The target is an HTH cro/C1-type domain-containing protein, and the binder was a 65-residue minibinder.

Target sequence: MDAELEQILDGIGPRLRTLRRDRGLTLEALAATTGISVSTLSRLESGRRRPTLDLLIPLARAHRVALDQLVAAPATGDPRVHLTPVRKGNGSILVPLTQYPGRVQVFKHVLAPREPKLVTHDGYEWLYVLAGQLRLILGEHECTLHAGEVAEFDTREPHWFGPADTSAVEILHLFGPRGDQAVVRTRPPATHPTSTTTPPPPELSGYVDTDAGR

Starting binder: MPSEEDLKAIVIEFYKEEKGEDATDEKAKEILRLALSLQGGSTDDEEDLKFFKSIVKYIIKKDLV

The site lay on target strands bearing Leu94, Phe107, His173 and Phe175, bordered by charged residues such as Lys88, Lys117, Asp122 and Arg178. The binder met it with its second and third helices, the loop between them and its tail. All structures and outcomes here are predictions from a structural model, plausible but unverified by experiment.

## Trial 1: positions 61 and 62

Changing lysine 61 to threonine and lysine 62 to glutamine was likely detrimental to binding, relative to the starting design. In the binder's third helix, Lys61 had made no lasting target contact and Lys62 only grazed target Pro101. The variant could not be placed reliably, a result those sparse contacts did not explain.

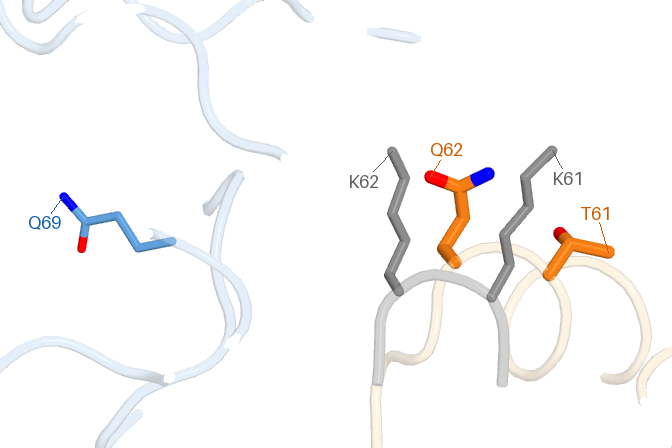
Lysine 61 to threonine and lysine 62 to glutamine near target Gln69, with old side chains gray, new ones orange and target residues blue. Each close-up shows one of several predicted models, with close polar atoms joined by dashes; some don't hold up in repeat predictions, and the text doesn't count them.

## Trial 2: positions 30 and 38

Predicted affinity following glutamate 30 to serine and leucine 38 to tyrosine turned out far lower. In the binder's second helix, Glu30 had rested against target Arg178, and Leu38 had nestled among target Leu94, Phe107, His173 and Phe175. No dependable pose emerged. Tyrosine may have been too bulky and polar for that largely hydrophobic patch, though the serine could also have contributed.

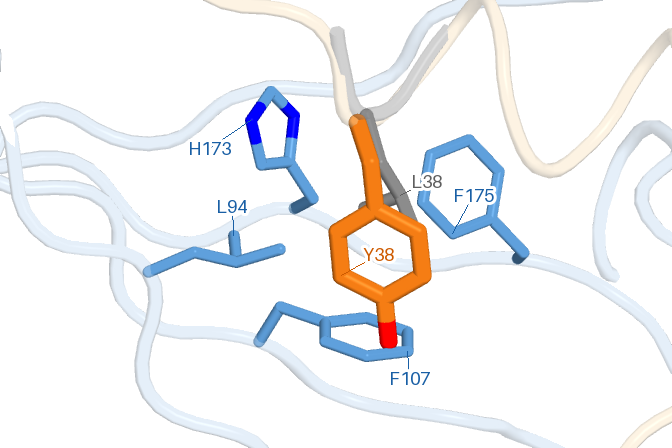
Leucine 38 to tyrosine, overlaid on the earlier pose, with target Leu94, Phe107, His173 and Phe175.

## Trial 3: positions 33 and 36

Engineered into the running best, arginine 33 to lysine and leucine 36 to isoleucine loosened predicted binding. On the second helix, binder Arg33 had formed a salt bridge with target Asp122 and a hydrogen bond to the target backbone at Arg178, while binder Leu36 touched target His121. The pose became uncertain. Lysine kept the charge, but perhaps could not reach both partners as arginine's broad guanidinium group could.

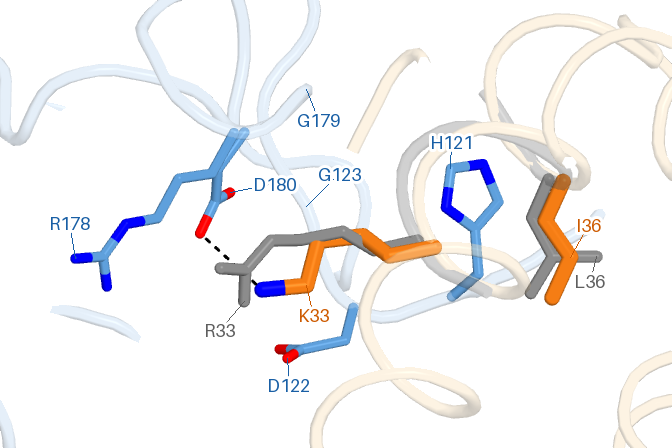
Arginine 33 to lysine and leucine 36 to isoleucine, with target His121, Asp122 and Arg178.

## Trial 4: positions 40 and 64

With glycine 40 to tryptophan and leucine 64 to glutamine, modelled affinity fell sharply. The backbone of binder loop residue Gly40 had hydrogen-bonded to target Arg114, and Leu64 in the tail had lain against target Phe107, its backbone bonded to target Gln105. No reliable placement remained. Crowding the loop or losing the tail's hydrophobic contact could each have been responsible.

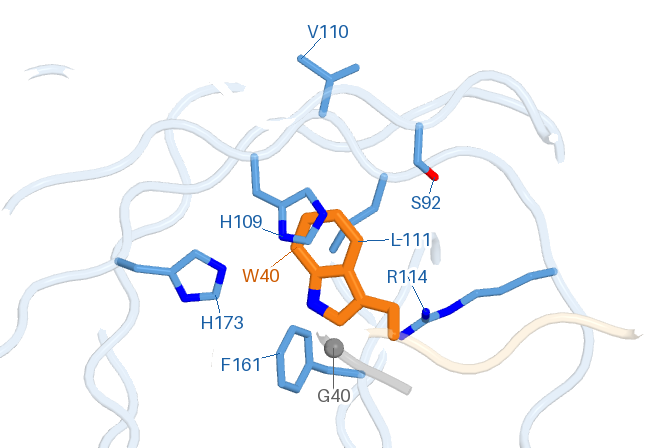
Glycine 40 to tryptophan, overlaid on the earlier pose, with target His109, Arg114 and Phe161.

## Trial 5: positions 33 and 51

For this binder, arginine 33 to alanine and phenylalanine 51 to tyrosine were predicted to hinder binding. Binder Ala33 touched target Phe175 but lost arginine's salt bridge and hydrogen bond. In the third helix, Tyr51 kept the contact with target Lys88 and added target Asn90. The binder shifted, and new hydrogen bonds from its Ser37 to target Glu125 and His173 apparently did not compensate.

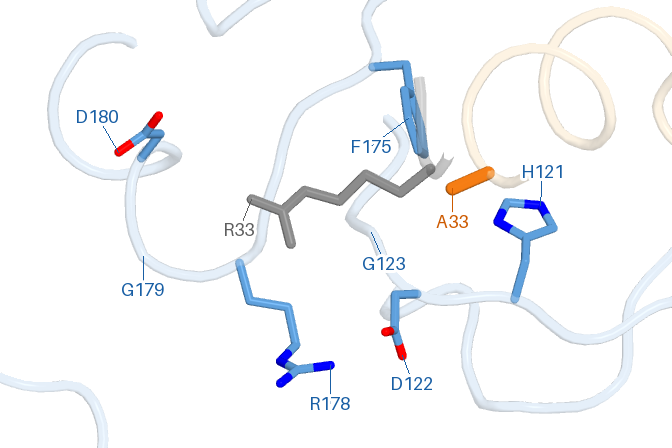
Arginine 33 to alanine, with target Asp122, Phe175 and Arg178.

## Trial 6: positions 37 and 63

Changing serine 37 to tyrosine and aspartate 63 to glutamate was likely very detrimental to binding, relative to the running best. Binder Ser37 had sat against target Phe175, and Asp63 in the tail against target Val65. The variant found no trustworthy pose. The acidic swap was conservative, so I suspected that the tyrosine ring lacked room, although neither edit was tested alone.

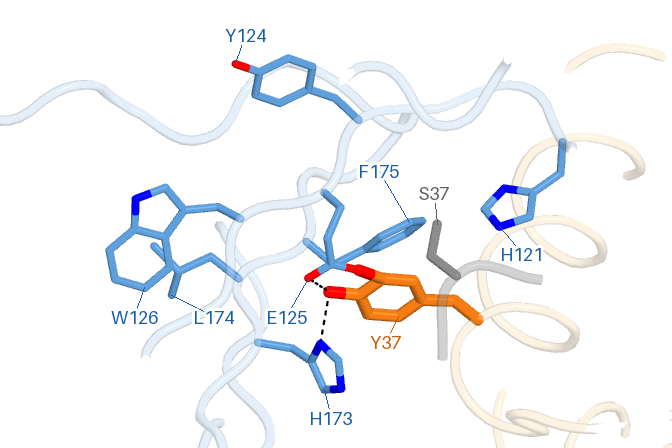
Serine 37 to tyrosine, with target His121, Glu125, His173 and Phe175.

## Trial 7: positions 19 and 36

Computed affinity following lysine 19 to aspartate and leucine 36 to tyrosine turned out lower. Position 19, in the binder's first helix, had no persistent target contact either way, and Tyr36 met target His121 as leucine had. Binder Arg33, however, stopped packing against target Asp122, and binder Leu38 against target His173, suggesting that one or both edits unsettled the second helix.

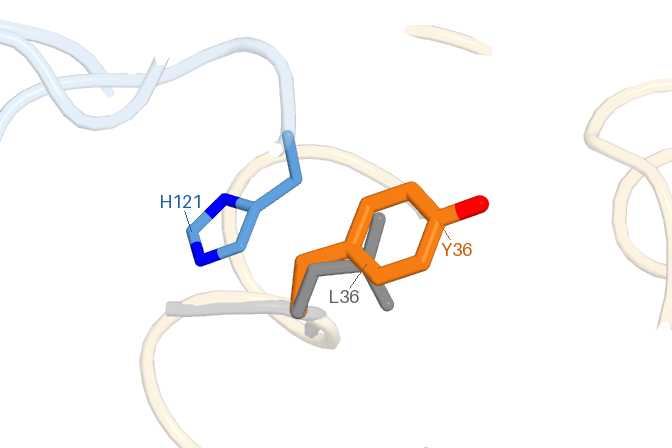
Leucine 36 to tyrosine beside target His121.

## Trial 8: positions 33 and 64

Introduced into the running best, arginine 33 to glutamate and leucine 64 to phenylalanine greatly loosened predicted binding. The binder could not be positioned with confidence. Glutamate put a negative charge where arginine had paired with target Asp122, which would be expected to repel it. Phenylalanine kept position 64 hydrophobic, but may have fitted less well than leucine against target Phe107.

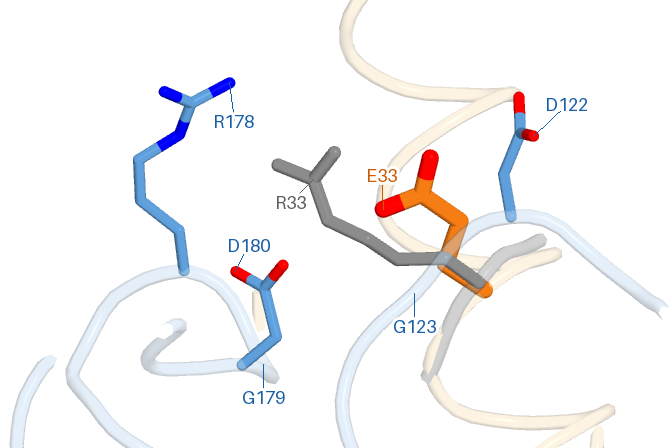
Arginine 33 to glutamate, with target Asp122, Gly123 and Arg178.

## Trial 9: positions 47 and 61

With glutamate 47 to methionine and lysine 61 to tryptophan, predicted affinity fell. In the third helix, binder Glu47 had only brushed target Gly89, and binder Lys61 had no regular target partner. The pose became unreliable, for reasons the old contacts did not reveal.

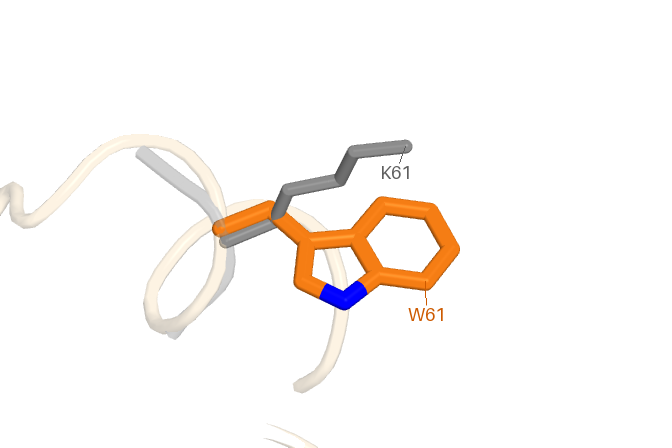
Lysine 61 to tryptophan, overlaid on the earlier pose, with no target residue close enough to draw.

## Trial 10: positions 19 and 62

For this binder, lysine 19 to glutamate and lysine 62 to methionine were predicted to hinder binding severely. Neither lysine had engaged the target much, yet no convincing pose survived. Like trials 1 and 7, this one made the binder more negative, so overall charge may have mattered, but the contacts offered no explanation.

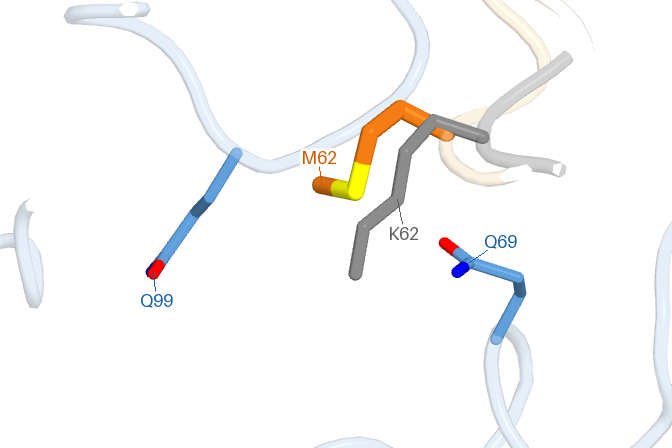
Lysine 62 to methionine, overlaid on the earlier pose, with target Gln69 and Gln99.

## Trial 11: positions 21 and 54

Changing glutamate 21 to tyrosine and serine 54 to lysine was likely beneficial for binding, relative to the running best. Binder loop position 21 had no stable target contact before or after. In the third helix, Ser54 had scarcely reached target Val86, whereas Lys54 lay against it and hydrogen-bonded to the backbone of target Arg87. Binder Glu47 also gained packing and a backbone hydrogen bond at target Gly89. Lysine's long stem and terminal amine plausibly suited this strand, though its contribution was not isolated. Both edits were carried forward.

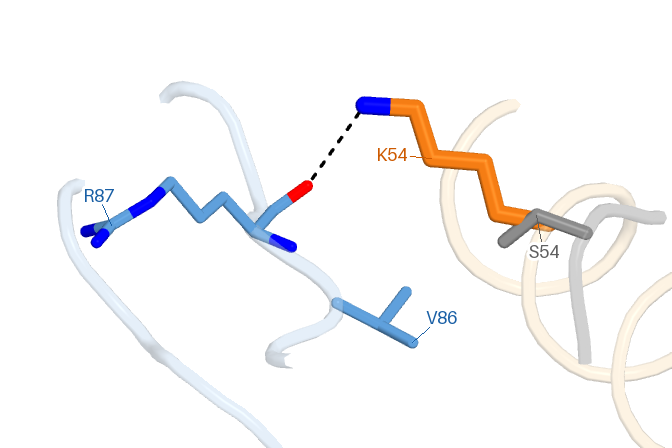
Serine 54 to lysine, with target Val86 and Arg87.

## Trial 12: positions 44 and 51

Predicted affinity following aspartate 44 to serine and phenylalanine 51 to leucine turned out lower. Binder loop residue Asp44 had formed a salt bridge with target Lys117, which serine could not. Binder Phe51 had spanned target Val86, Arg87, Lys88 and Leu94, while the smaller leucine reached only Lys88. The binder shifted and its Asp45 took over the salt bridge, but its second helix lost contacts, so the reduced packing probably mattered.

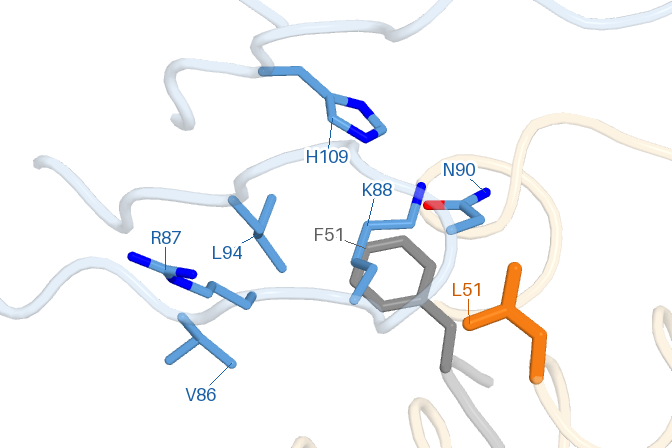
Phenylalanine 51 to leucine, with target Val86, Arg87, Lys88 and Leu94.

## Trial 13: positions 42 and 43

Engineered into the running best, serine 42 to proline and threonine 43 to valine tightened predicted binding. In the binder's central loop, Pro42 kept serine's contact with target Lys117 and added target Val119, while position 43 remained without a lasting partner. Binder Glu26 and Glu30 gained salt bridges to target Arg178, and the backbone of binder Gln39 bonded to target Arg114, although binder Glu47 packed less against target Gly89. Proline may have stiffened the loop while supplying nonpolar surface. Both edits were kept.

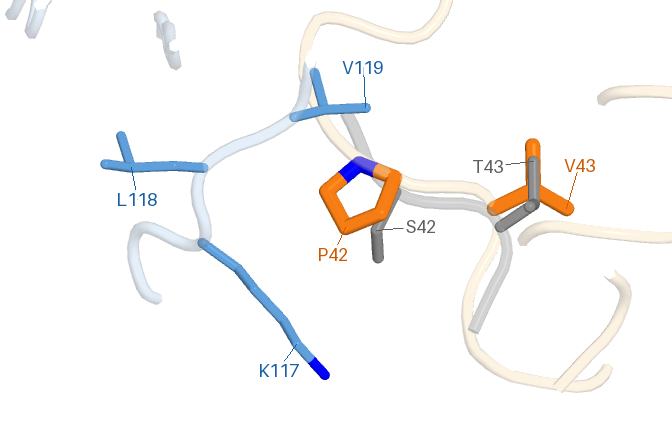
Serine 42 to proline and threonine 43 to valine, with target Lys117, Leu118 and Val119.

## Trial 14: positions 39 and 65

With glutamine 39 to serine and valine 65 to aspartate, modelled affinity dropped. At the end of the second helix, binder Ser39 lost the backbone bond to target Arg114 and merely skimmed target His109. The terminal Val65 had leaned on target Pro177 and Arg178, whereas aspartate only grazed target Leu19 and Arg23. The pose moved and binder Leu64 lost its bond to target Gln105, suggesting that a charged end held the tail less well.

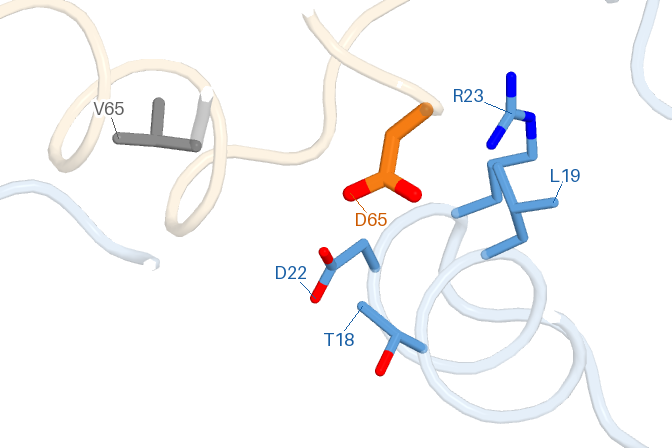
Valine 65 to aspartate, with the old binder overlaid on the new pose, near target Leu19 and Arg23.

## Trial 15: positions 36 and 54

For this binder, leucine 36 to isoleucine and lysine 54 to threonine were predicted to hinder binding. Binder Ile36 still touched target His121. Binder Thr54 kept the contact with target Val86 but not the bond to the backbone of target Arg87, presumably being too short, like the original serine. Binder Gln39 and Gly40 also lost backbone bonds to target Arg114 and Phe161, respectively.

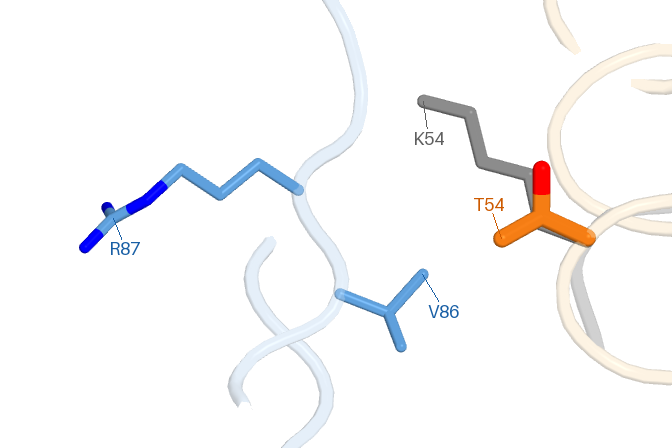
Lysine 54 to threonine, with target Val86 and Arg87.

## Trial 16: positions 36 and 37

Changing leucine 36 to isoleucine and serine 37 to methionine was likely detrimental to binding, relative to the running best. Binder Ile36 again touched target His121, and Met37 extended beyond target Phe175 to neighbours including Tyr124, Glu125 and Thr155. But binder Leu34 lost target Phe107, binder Leu38 lost target His173, and binder Glu26 lost its salt bridge. Extra bulk may have propped the helix away, though isoleucine could share the blame.

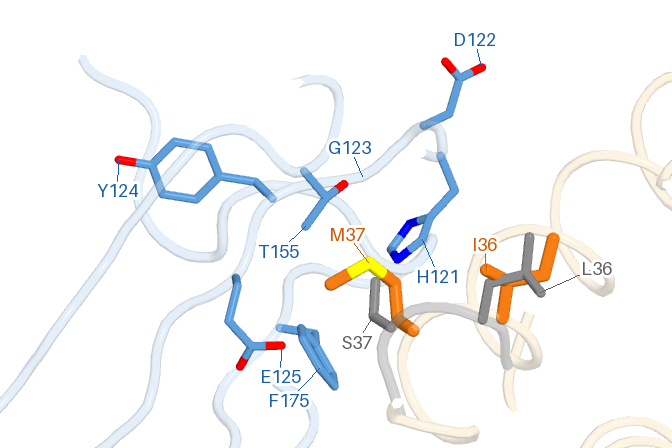
Serine 37 to methionine and leucine 36 to isoleucine, with target His121, Tyr124, Glu125, Thr155 and Phe175.

## The final design and what the target wants

The best design came from trial 13 and carried Tyr21, Pro42, Val43 and Lys54. It was predicted to bind far better than the start, with a confidently modelled interface.

Final binder: MPSEEDLKAIVIEFYKEEKGYDATDEKAKEILRLALSLQGGPVDDEEDLKFFKKIVKYIIKKDLV

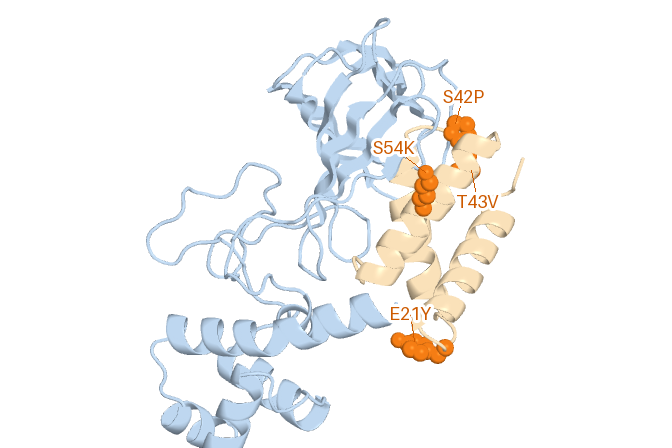
The final complex, with the target pale blue, the binder pale orange and side chains that differ from the start as orange spheres.

Since edits came in pairs, each preference is an inference. The predictions favor a closely seated second helix, with binder Leu34 and Leu38 on the hydrophobic patch around target Phe107 and Phe175, leucine at 36 and a small residue at 37. They favor arginine at binder position 33 for target Asp122, and glutamates at 26 and 30 for target Arg178.

In the binder's loop, they favor Gly40 for close backbone bonding, Pro42 against target Val119 and an acid near target Lys117. Along its third helix, they favor Asp48 opposite target Lys88, Phe51 across the strand surface and a long lysine at 54 reaching the backbone of target Arg87, followed by nonpolar Leu64 and Val65 in the tail.

They argue against bulk at binder positions 37, 38 and 40, replacing Arg33 or Phe51, and making the tail polar. Variants lacking binder Lys19, Lys61 or Lys62 also fared worse in the model, so residues with little target contact should not be assumed free to change.